Target, a transcriptional regulator from the Terrabacteria group (possibly one domain of it): MTTLGIKTSATATATFPELLTAEQVAELLGVSAATVSRWGALREHGADVGPPCYTLSDRVRRWDAAEVRAWLRKVRR

Starting binder, a 114-residue nanobody: QVQLVESGGGLVQAGGSLRLSCAASGSISSYDEAGWYRQAPGKQRELVAAIYSNGLIIYADSVKGRFTLSRDNAKNTVYLQMNSLKPEDTAVYYCNVFGSTDYWGQGTQVTVSS

Structure prediction before any mutation:
Amino acid sequence: MTTLGIKTSATATATFPELLTAEQVAELLGVSAATVSRWGALREHGADVGPPCYTLSDRVRRWDAAEVRAWLRKVRR
Amino acid sequence: QVQLVESGGGLVQAGGSLRLSCAASGSISSYDEAGWYRQAPGKQRELVAAIYSNGLIIYADSVKGRFTLSRDNAKNTVYLQMNSLKPEDTAVYYCNVFGSTDYWGQGTQVTVSS
Repeated sequence: MTTLGIKTSATATATFPELLTAEQVAELLGVSAATVSRWGALREHGADVGPPCYTLSDRVRRWDAAEVRAWLRKVRR
Repeated sequence: QVQLVESGGGLVQAGGSLRLSCAASGSISSYDEAGWYRQAPGKQRELVAAIYSNGLIIYADSVKGRFTLSRDNAKNTVYLQMNSLKPEDTAVYYCNVFGSTDYWGQGTQVTVSS
């Protein structure tokens, strides 16, 4: 089976969503959800702040849990 | 209302140092974020350094190891110590405090000549 060159692992089925809401990211990082949403808005306008996010529409943002974890390791001192 | 007063900018040669200060009219520790952003002409504003309510401090990759953010809660002041300055650090630096909304300083110019 080959579709668009994607060979998905088992994680593409029952273990997702790996995509988190602002509230879930906030809980993971110990910051406010307002902070996470603000990071998303700033990144949408080109600022390099906060973890990478997916802008699914003008008002819907999601974060990949693995990318959030990688970002946190990068910014920790 | 929160008022922010920035100081410490100026002209400095590459390799030099500056210390920026931002004094707030209210308690900085009660906000979700306090720190510094910068904007060079023709560029988007970018985070330089910020401290968050959980104690996490974040630096832009371009300034890590050269800049140090600190906070004095008794004086409601954040500081940005900028060492080993480079021409690419030239920008207007804005103090920022965020809670339910953003509060921004008026900006202080930092110019690093080669």

The site spans a helical patch around target T35, R38 and W39, a loop around target V49, and the end of the chain from target W71 onward. The nanobody meets it with all three CDR loops and part of its framework.

Every structure and binding effect here is computed, not measured. Residues are numbered sequentially along each chain, without an antibody numbering scheme. Mutations are always in the binder, and each mutant is built from and compared with the current lead, initially the starting design.

## Mutant 1: E33M and Y59F

E33 in CDR1 forms a salt bridge with target R38, while Y59 in CDR2 has no steady contact. Are E33M and Y59F a predicted gain, loss or wash?

Result: A loss, with no reliable bound pose. Methionine cannot supply the charge that pairs with arginine, a plausible cause, though the two mutations are not separated.

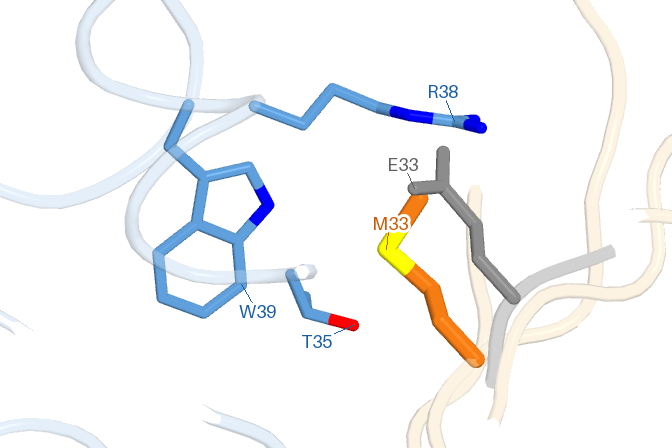
E33M near target T35, R38 and W39, with the old side chain gray, the new one orange and target residues blue. Here and below, any dashes link polar atoms that lie close in one sampled model; a bond that most other predictions lack is treated as absent in the text.

## Mutant 2: Y52F and Y59E

Y52 in CDR2 rests against target T35 and W39 and hydrogen-bonds to the latter. Would Y52F, together with Y59E at the idle position 59, leave predicted binding unaffected?

Result: No, predicted binding rises, and this becomes the current lead. F52 gives up the hydrogen bond but adds target V31 to its packing. E59 makes a backbone hydrogen bond with target V75 and lies against target R77. The framework shifts too, with binder Y37 trading target L42 for V49 and binder R45 pairing backbones with target D48. A hydrophobic ring and an acid near arginine both make sense, but either could be responsible.

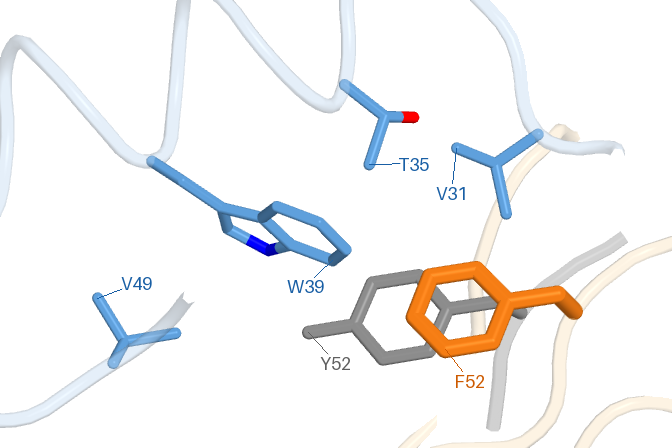
Y52F with target V31, T35, W39 and V49.

## Mutant 3: F52W and F98Y

F52 packs against target V31, T35 and W39, and F98 in CDR3 against target A34, T35 and R38. Is the F52W/F98Y mutant predicted to enhance affinity, reduce it or be neutral?

Result: Predicted affinity is reduced. W52 reaches target L29 and W71 but leaves T35, and Y98 leaves target A34. Binder N54 and L56 lose their packing on target G30 and L72, respectively, so the larger rings may unsettle their neighbours.

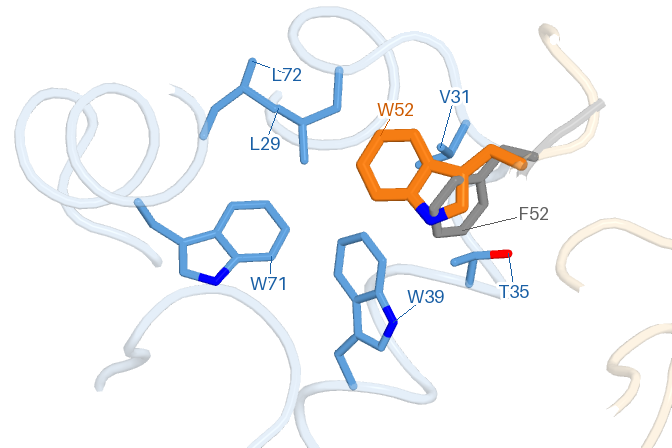
F52W among target L29, V31, T35, W39, W71 and L72.

## Mutant 4: D32Q and L56I

D32 in CDR1 hydrogen-bonds to target S32, and L56 in CDR2 touches target L72 and R76. How do D32Q and L56I alter modelled recognition?

Result: Modelled recognition worsens sharply, and no convincing complex emerges. Glutamine is longer than aspartate and uncharged, while isoleucine branches closer to the backbone than leucine. Either could spoil the fit.

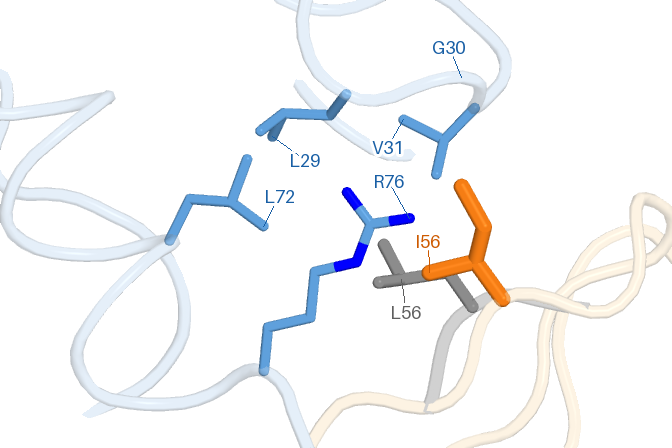
L56I near target V31, L72 and R76.

## Mutant 5: A34T and I57E

Binder A34 in CDR1 has no steady contact. I57 in CDR2 lies against target R77, their backbones hydrogen-bonded. How does the A34T/I57E mutant compare with the current lead in predicted affinity?

Result: It is predicted to outperform the lead, and replaces it. E57 keeps both contacts and adds a salt bridge to target R77, while binder E33 gains a hydrogen bond to target W39. The charge pairing may help, but T34, though still out of contact, could contribute indirectly.

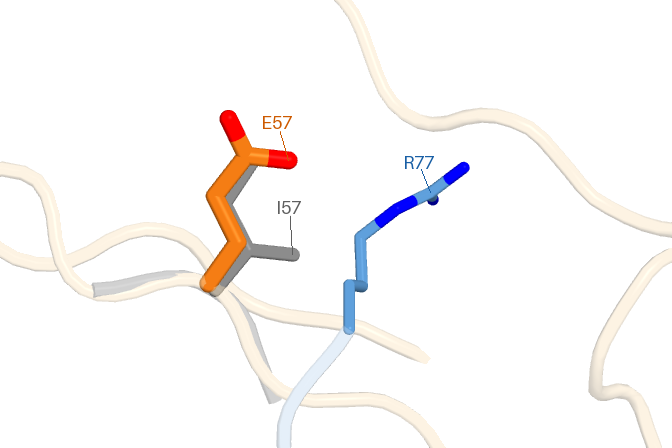
I57E beside target R77.

## Mutant 6: D32T and E57I

D32T changes the hydrogen-bond partner of target S32, and E57I reverts the residue salt-bridged to target R77. Is the prediction a gain, a loss or a wash?

Result: A large loss, without a trustworthy pose. Isoleucine at 57 sat well enough in earlier leads, so suspicion falls on replacing D32, though that mutation is not tested alone.

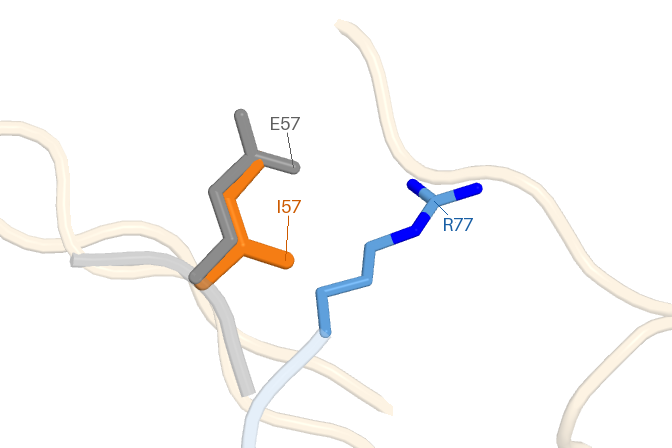
E57I beside target R77.

## Mutant 7: E33Y and D102Q

E33 and CDR3's D102 both form salt bridges with target R38, and E33 also hydrogen-bonds to target W39. Is it true that E33Y and D102Q leave predicted binding unaffected?

Result: No, predicted binding drops steeply, and the pose becomes uncertain. Target R38 loses its acidic partners, and neutral hydrogen-bonding groups are probably poor substitutes.

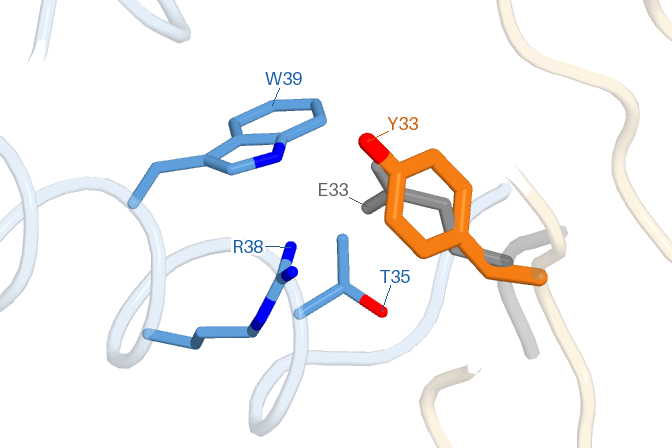
E33Y laid onto the earlier design's pose, near target T35, R38 and W39.

## Mutant 8: L56E and E59D

L56 now rests on target R76, while E59 pairs backbones with target V75 and touches R77. Should L56E with E59D be classed as affinity-enhancing, affinity-reducing or neutral in the model?

Result: Strongly affinity-reducing in the model, with no dependable pose. An acid near arginine sounds attractive, but position 56 also lies near the hydrophobic target L72, where charge may be unwelcome. The shorter aspartate at 59 could also be at fault.

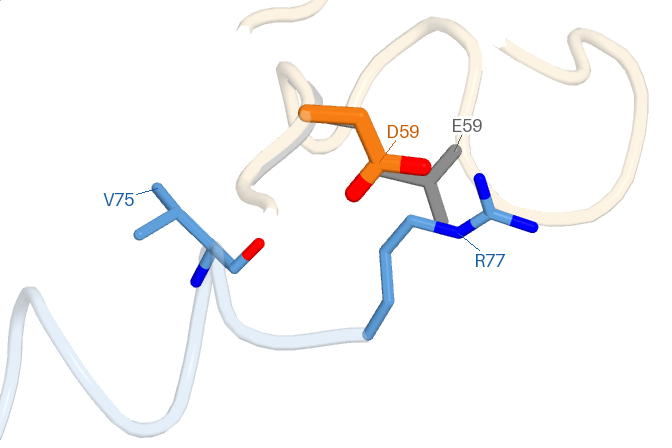
E59D beside target V75 and R77.

## Mutant 9: F52P

The F52 ring covers target V31, T35 and W39. What does F52P do to predicted recognition?

Result: Predicted recognition becomes much worse. P52 retains only target V31, and framework residues Q44 and E46 stop packing against target D48. This single mutation suggests that the aromatic ring matters, although proline may also distort the CDR2 backbone.

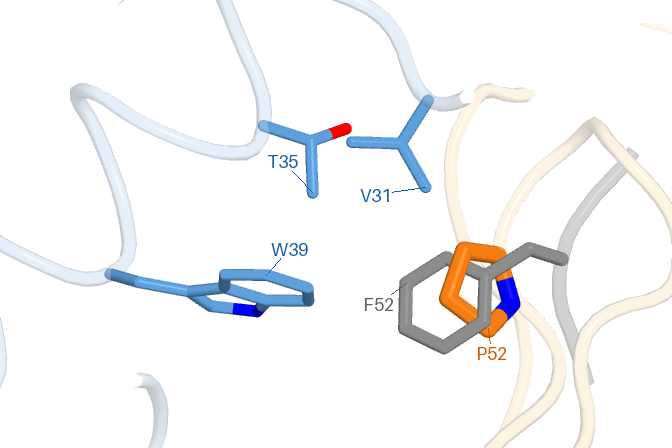
F52P with target V31, T35 and W39.

## Mutant 10: L56V and D102A

L56 touches target R76, and D102 both packs and pairs charges with target R38. Where do L56V and D102A put predicted affinity relative to the current lead?

Result: The mutant is predicted to fall far short, and finds no clear pose. Alanine removes a salt bridge and valine has less reach than leucine, but their costs cannot be told apart.

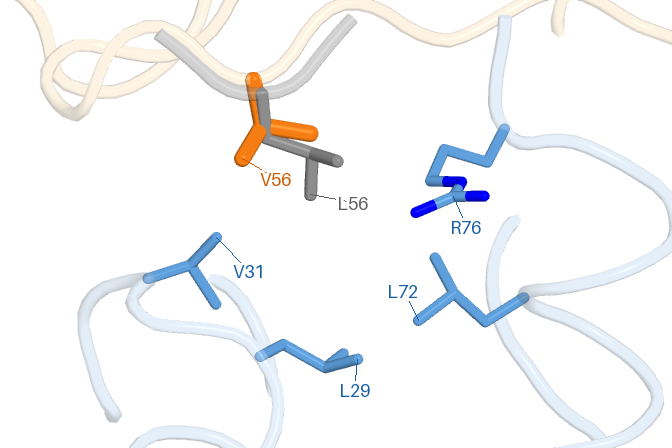
L56V laid onto the earlier design's pose, near target L29, V31, L72 and R76.

## Mutant 11: F98G

F98 lies across target A34, T35 and R38, and F98G removes its whole side chain. Is that a computed gain, loss or wash?

Result: A wash, so the lead keeps F98. G98 only grazes target R38, and binder Y37 and K64 lose hydrogen bonds to target R38 and R76, respectively. Meanwhile, binder D32 engages target S32 more closely and hydrogen-bonds to target T35, which may compensate.

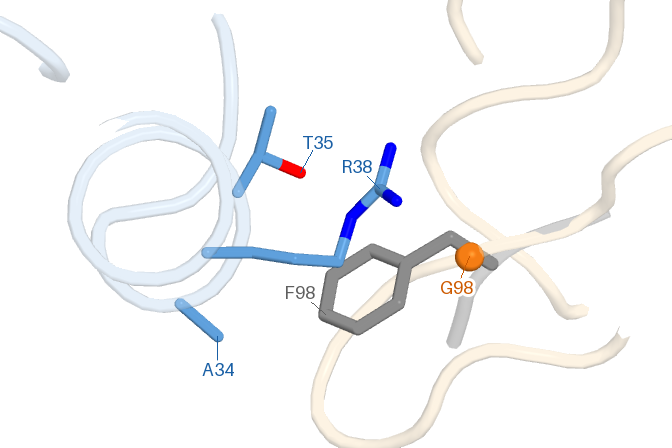
F98G with target A34, T35 and R38.

## Mutant 12: F52Q and F98L

F52 packs on target V31, T35 and W39, and F98 on target A34, T35 and R38. Would F52Q and F98L leave expected binding unchanged?

Result: No, expected binding falls heavily, with no credible pose. Since position 98 tolerates even glycine, the likelier cause is polar glutamine on the largely hydrophobic patch under position 52.

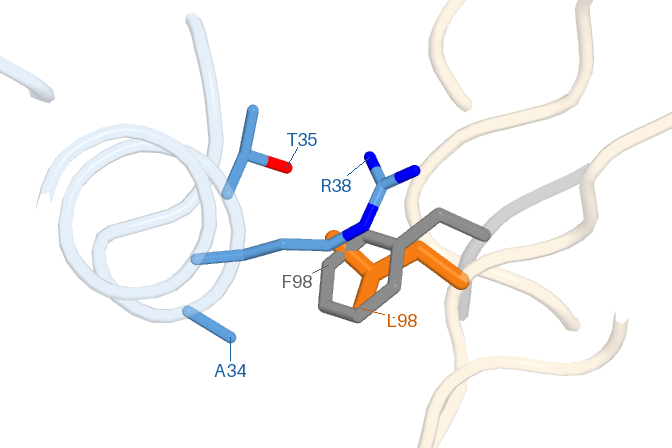
F98L near target A34, T35 and R38.

## Mutant 13: T101G

T101 in CDR3 makes no steady contact with the target. Is T101G predicted to be enhancing, reducing or neutral for affinity?

Result: It enhances predicted affinity and becomes the current lead. The contacts do not explain why: G101 has no steady partner either, and hydrogen bonds from binder E33 to target W39 and binder Y37 to target R38 disappear. Glycine may let the loop settle better beside D102.

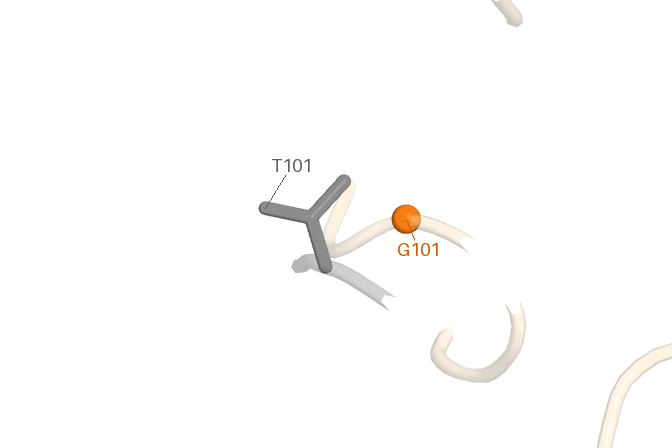
T101G, with no target residue close enough to draw.

## Mutant 14: I58W and E59V

I58 in CDR2 packs against target W71 and V75. E59 pairs backbones with target V75 and by now also forms a salt bridge with target R77. How do I58W and E59V change modelled recognition?

Result: Modelled recognition deteriorates badly, leaving no reliable pose. Tryptophan may be too bulky here, and valine removes a charge partner, so there are two plausible causes.

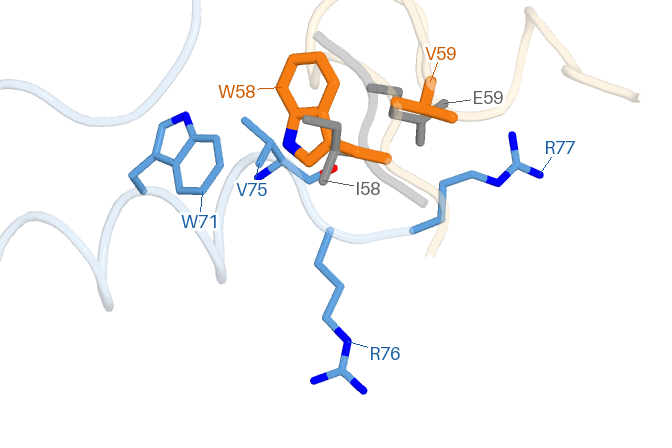
I58W and E59V laid onto the earlier design's pose, near target W71, V75, R76 and R77.

## Mutant 15: I58T

I58T puts threonine where isoleucine meets target W71 and V75. How does its predicted affinity measure up to the current lead's?

Result: It is predicted to be far weaker. T58 keeps target V75 but loses W71, and hydrogen bonds from binder K64 to target R76 and binder F67 to target R77 vanish. Threonine is branched like isoleucine, so its hydroxyl is the likely misfit on this hydrophobic surface.

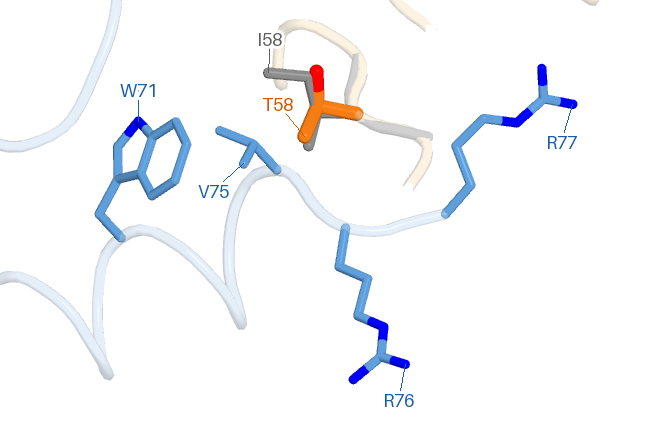
I58T with target W71, V75, R76 and R77.

## Mutant 16: I58F and N96S

I58 sits against target W71 and V75, and N96 in CDR3 hydrogen-bonds to target R38. Do I58F and N96S make for a predicted gain, loss or wash?

Result: A large loss, and no pose can be trusted. Phenylalanine may crowd its neighbours, while serine may be too short to reach the arginine.

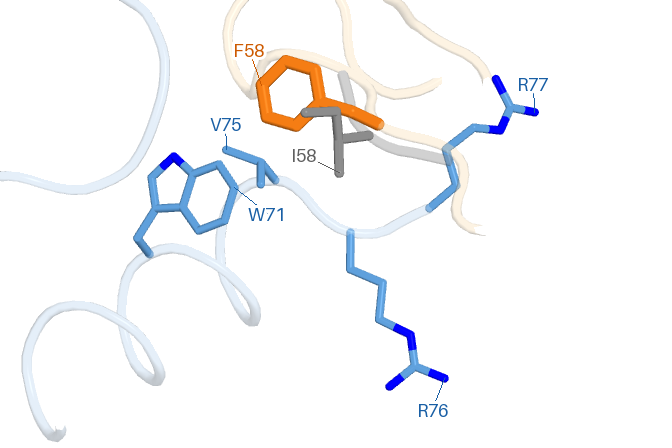
I58F laid onto the earlier design's pose, near target W71, V75, R76 and R77.

## Mutant 17: E57S and I58F

E57 holds target R77 through its backbone and side chain, next to I58 on target W71 and V75. Is predicted binding unaffected by E57S and I58F?

Result: No, it is predicted to drop sharply, again without a convincing complex. Serine forfeits a salt bridge, but the recurring poor showing of aromatics at 58 hints at a size limit there.

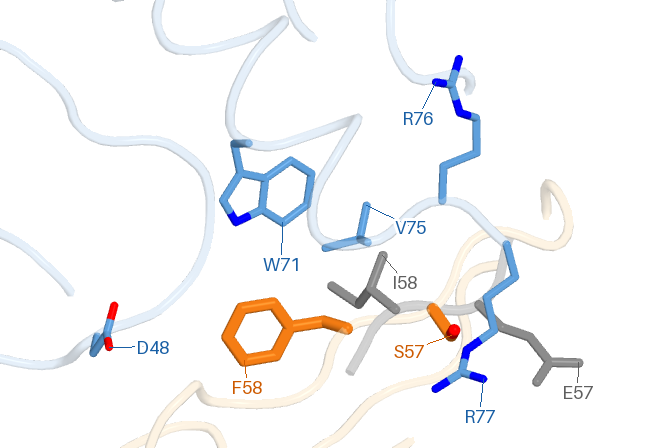
I58F and E57S with target D48, W71, V75, R76 and R77.

## Mutant 18: E57I and I58V

E57I replaces a salt-bridge partner of target R77, and I58V shortens the side chain touching target W71 and V75. Is the expected effect on affinity enhancing, reducing or neutral?

Result: About neutral in the prediction, so the lead stands. I57 keeps its backbone bond and packing with target R77. V58 retains only target V75, while binder L56 regains target L72. The salt bridge at 57 therefore looks dispensable in this combination. Valine loses target W71 just as threonine does, which points to polarity as threonine's problem.

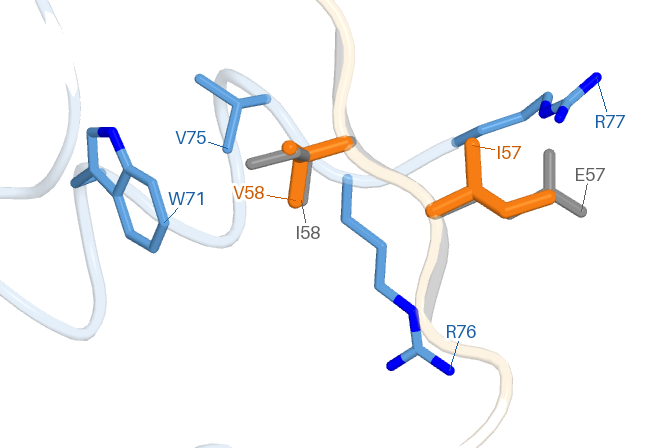
E57I and I58V with target W71, V75, R76 and R77.

## Mutant 19: E33L

E33 forms a salt bridge with target R38. How does E33L affect predicted recognition?

Result: Predicted recognition worsens greatly, with no dependable pose. This time position 33 changes alone. Together with the methionine and tyrosine mutants, it suggests that the arginine needs an acidic partner here.

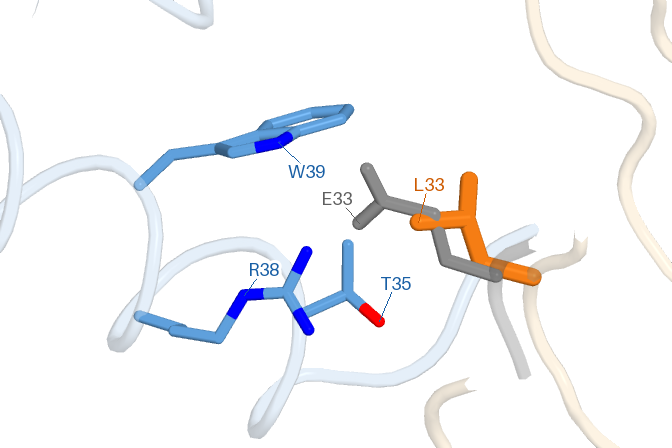
E33L near target T35, R38 and W39.

## What the target wants

The best design is mutant 13, carrying A34T, Y52F, I57E, Y59E and T101G. It is predicted to bind far better than the start, with moderate confidence in the modelled interface.

Final sequence: QVQLVESGGGLVQAGGSLRLSCAASGSISSYDETGWYRQAPGKQRELVAAIFSNGLEIEADSVKGRFTLSRDNAKNTVYLQMNSLKPEDTAVYYCNVFGSGDYWGQGTQVTVSS

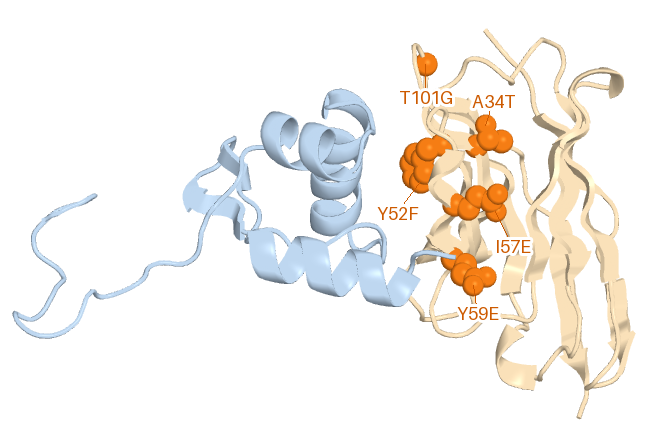
The final complex, with the target pale blue, the binder pale orange and side chains that differ from the start as orange spheres.

The predictions favor acidic and polar partners around target R38. Binder E33 has the clearest support, while D102 and N96 look worth keeping on the evidence of double mutants. The same caveat applies to binder D32, opposite target S32.

On the hydrophobic surfaces, they favor phenylalanine at binder position 52, over target V31, T35 and W39, and a modest aliphatic residue at 58, isoleucine or perhaps valine, against target V75. Along the target's tail, they favor backbone pairing through binder positions 57 and 59, with leucine at 56 and glutamate at 59. Glutamate at 57 suits target R77 but appears optional. In CDR3, glycine at 101 is favored, and the ring at 98 is expendable.

The predictions argue against removing the charge at 33, putting proline at 52 or placing threonine at 58. Less directly, they discourage tryptophan or glutamine at 52 and aromatic bulk at 58.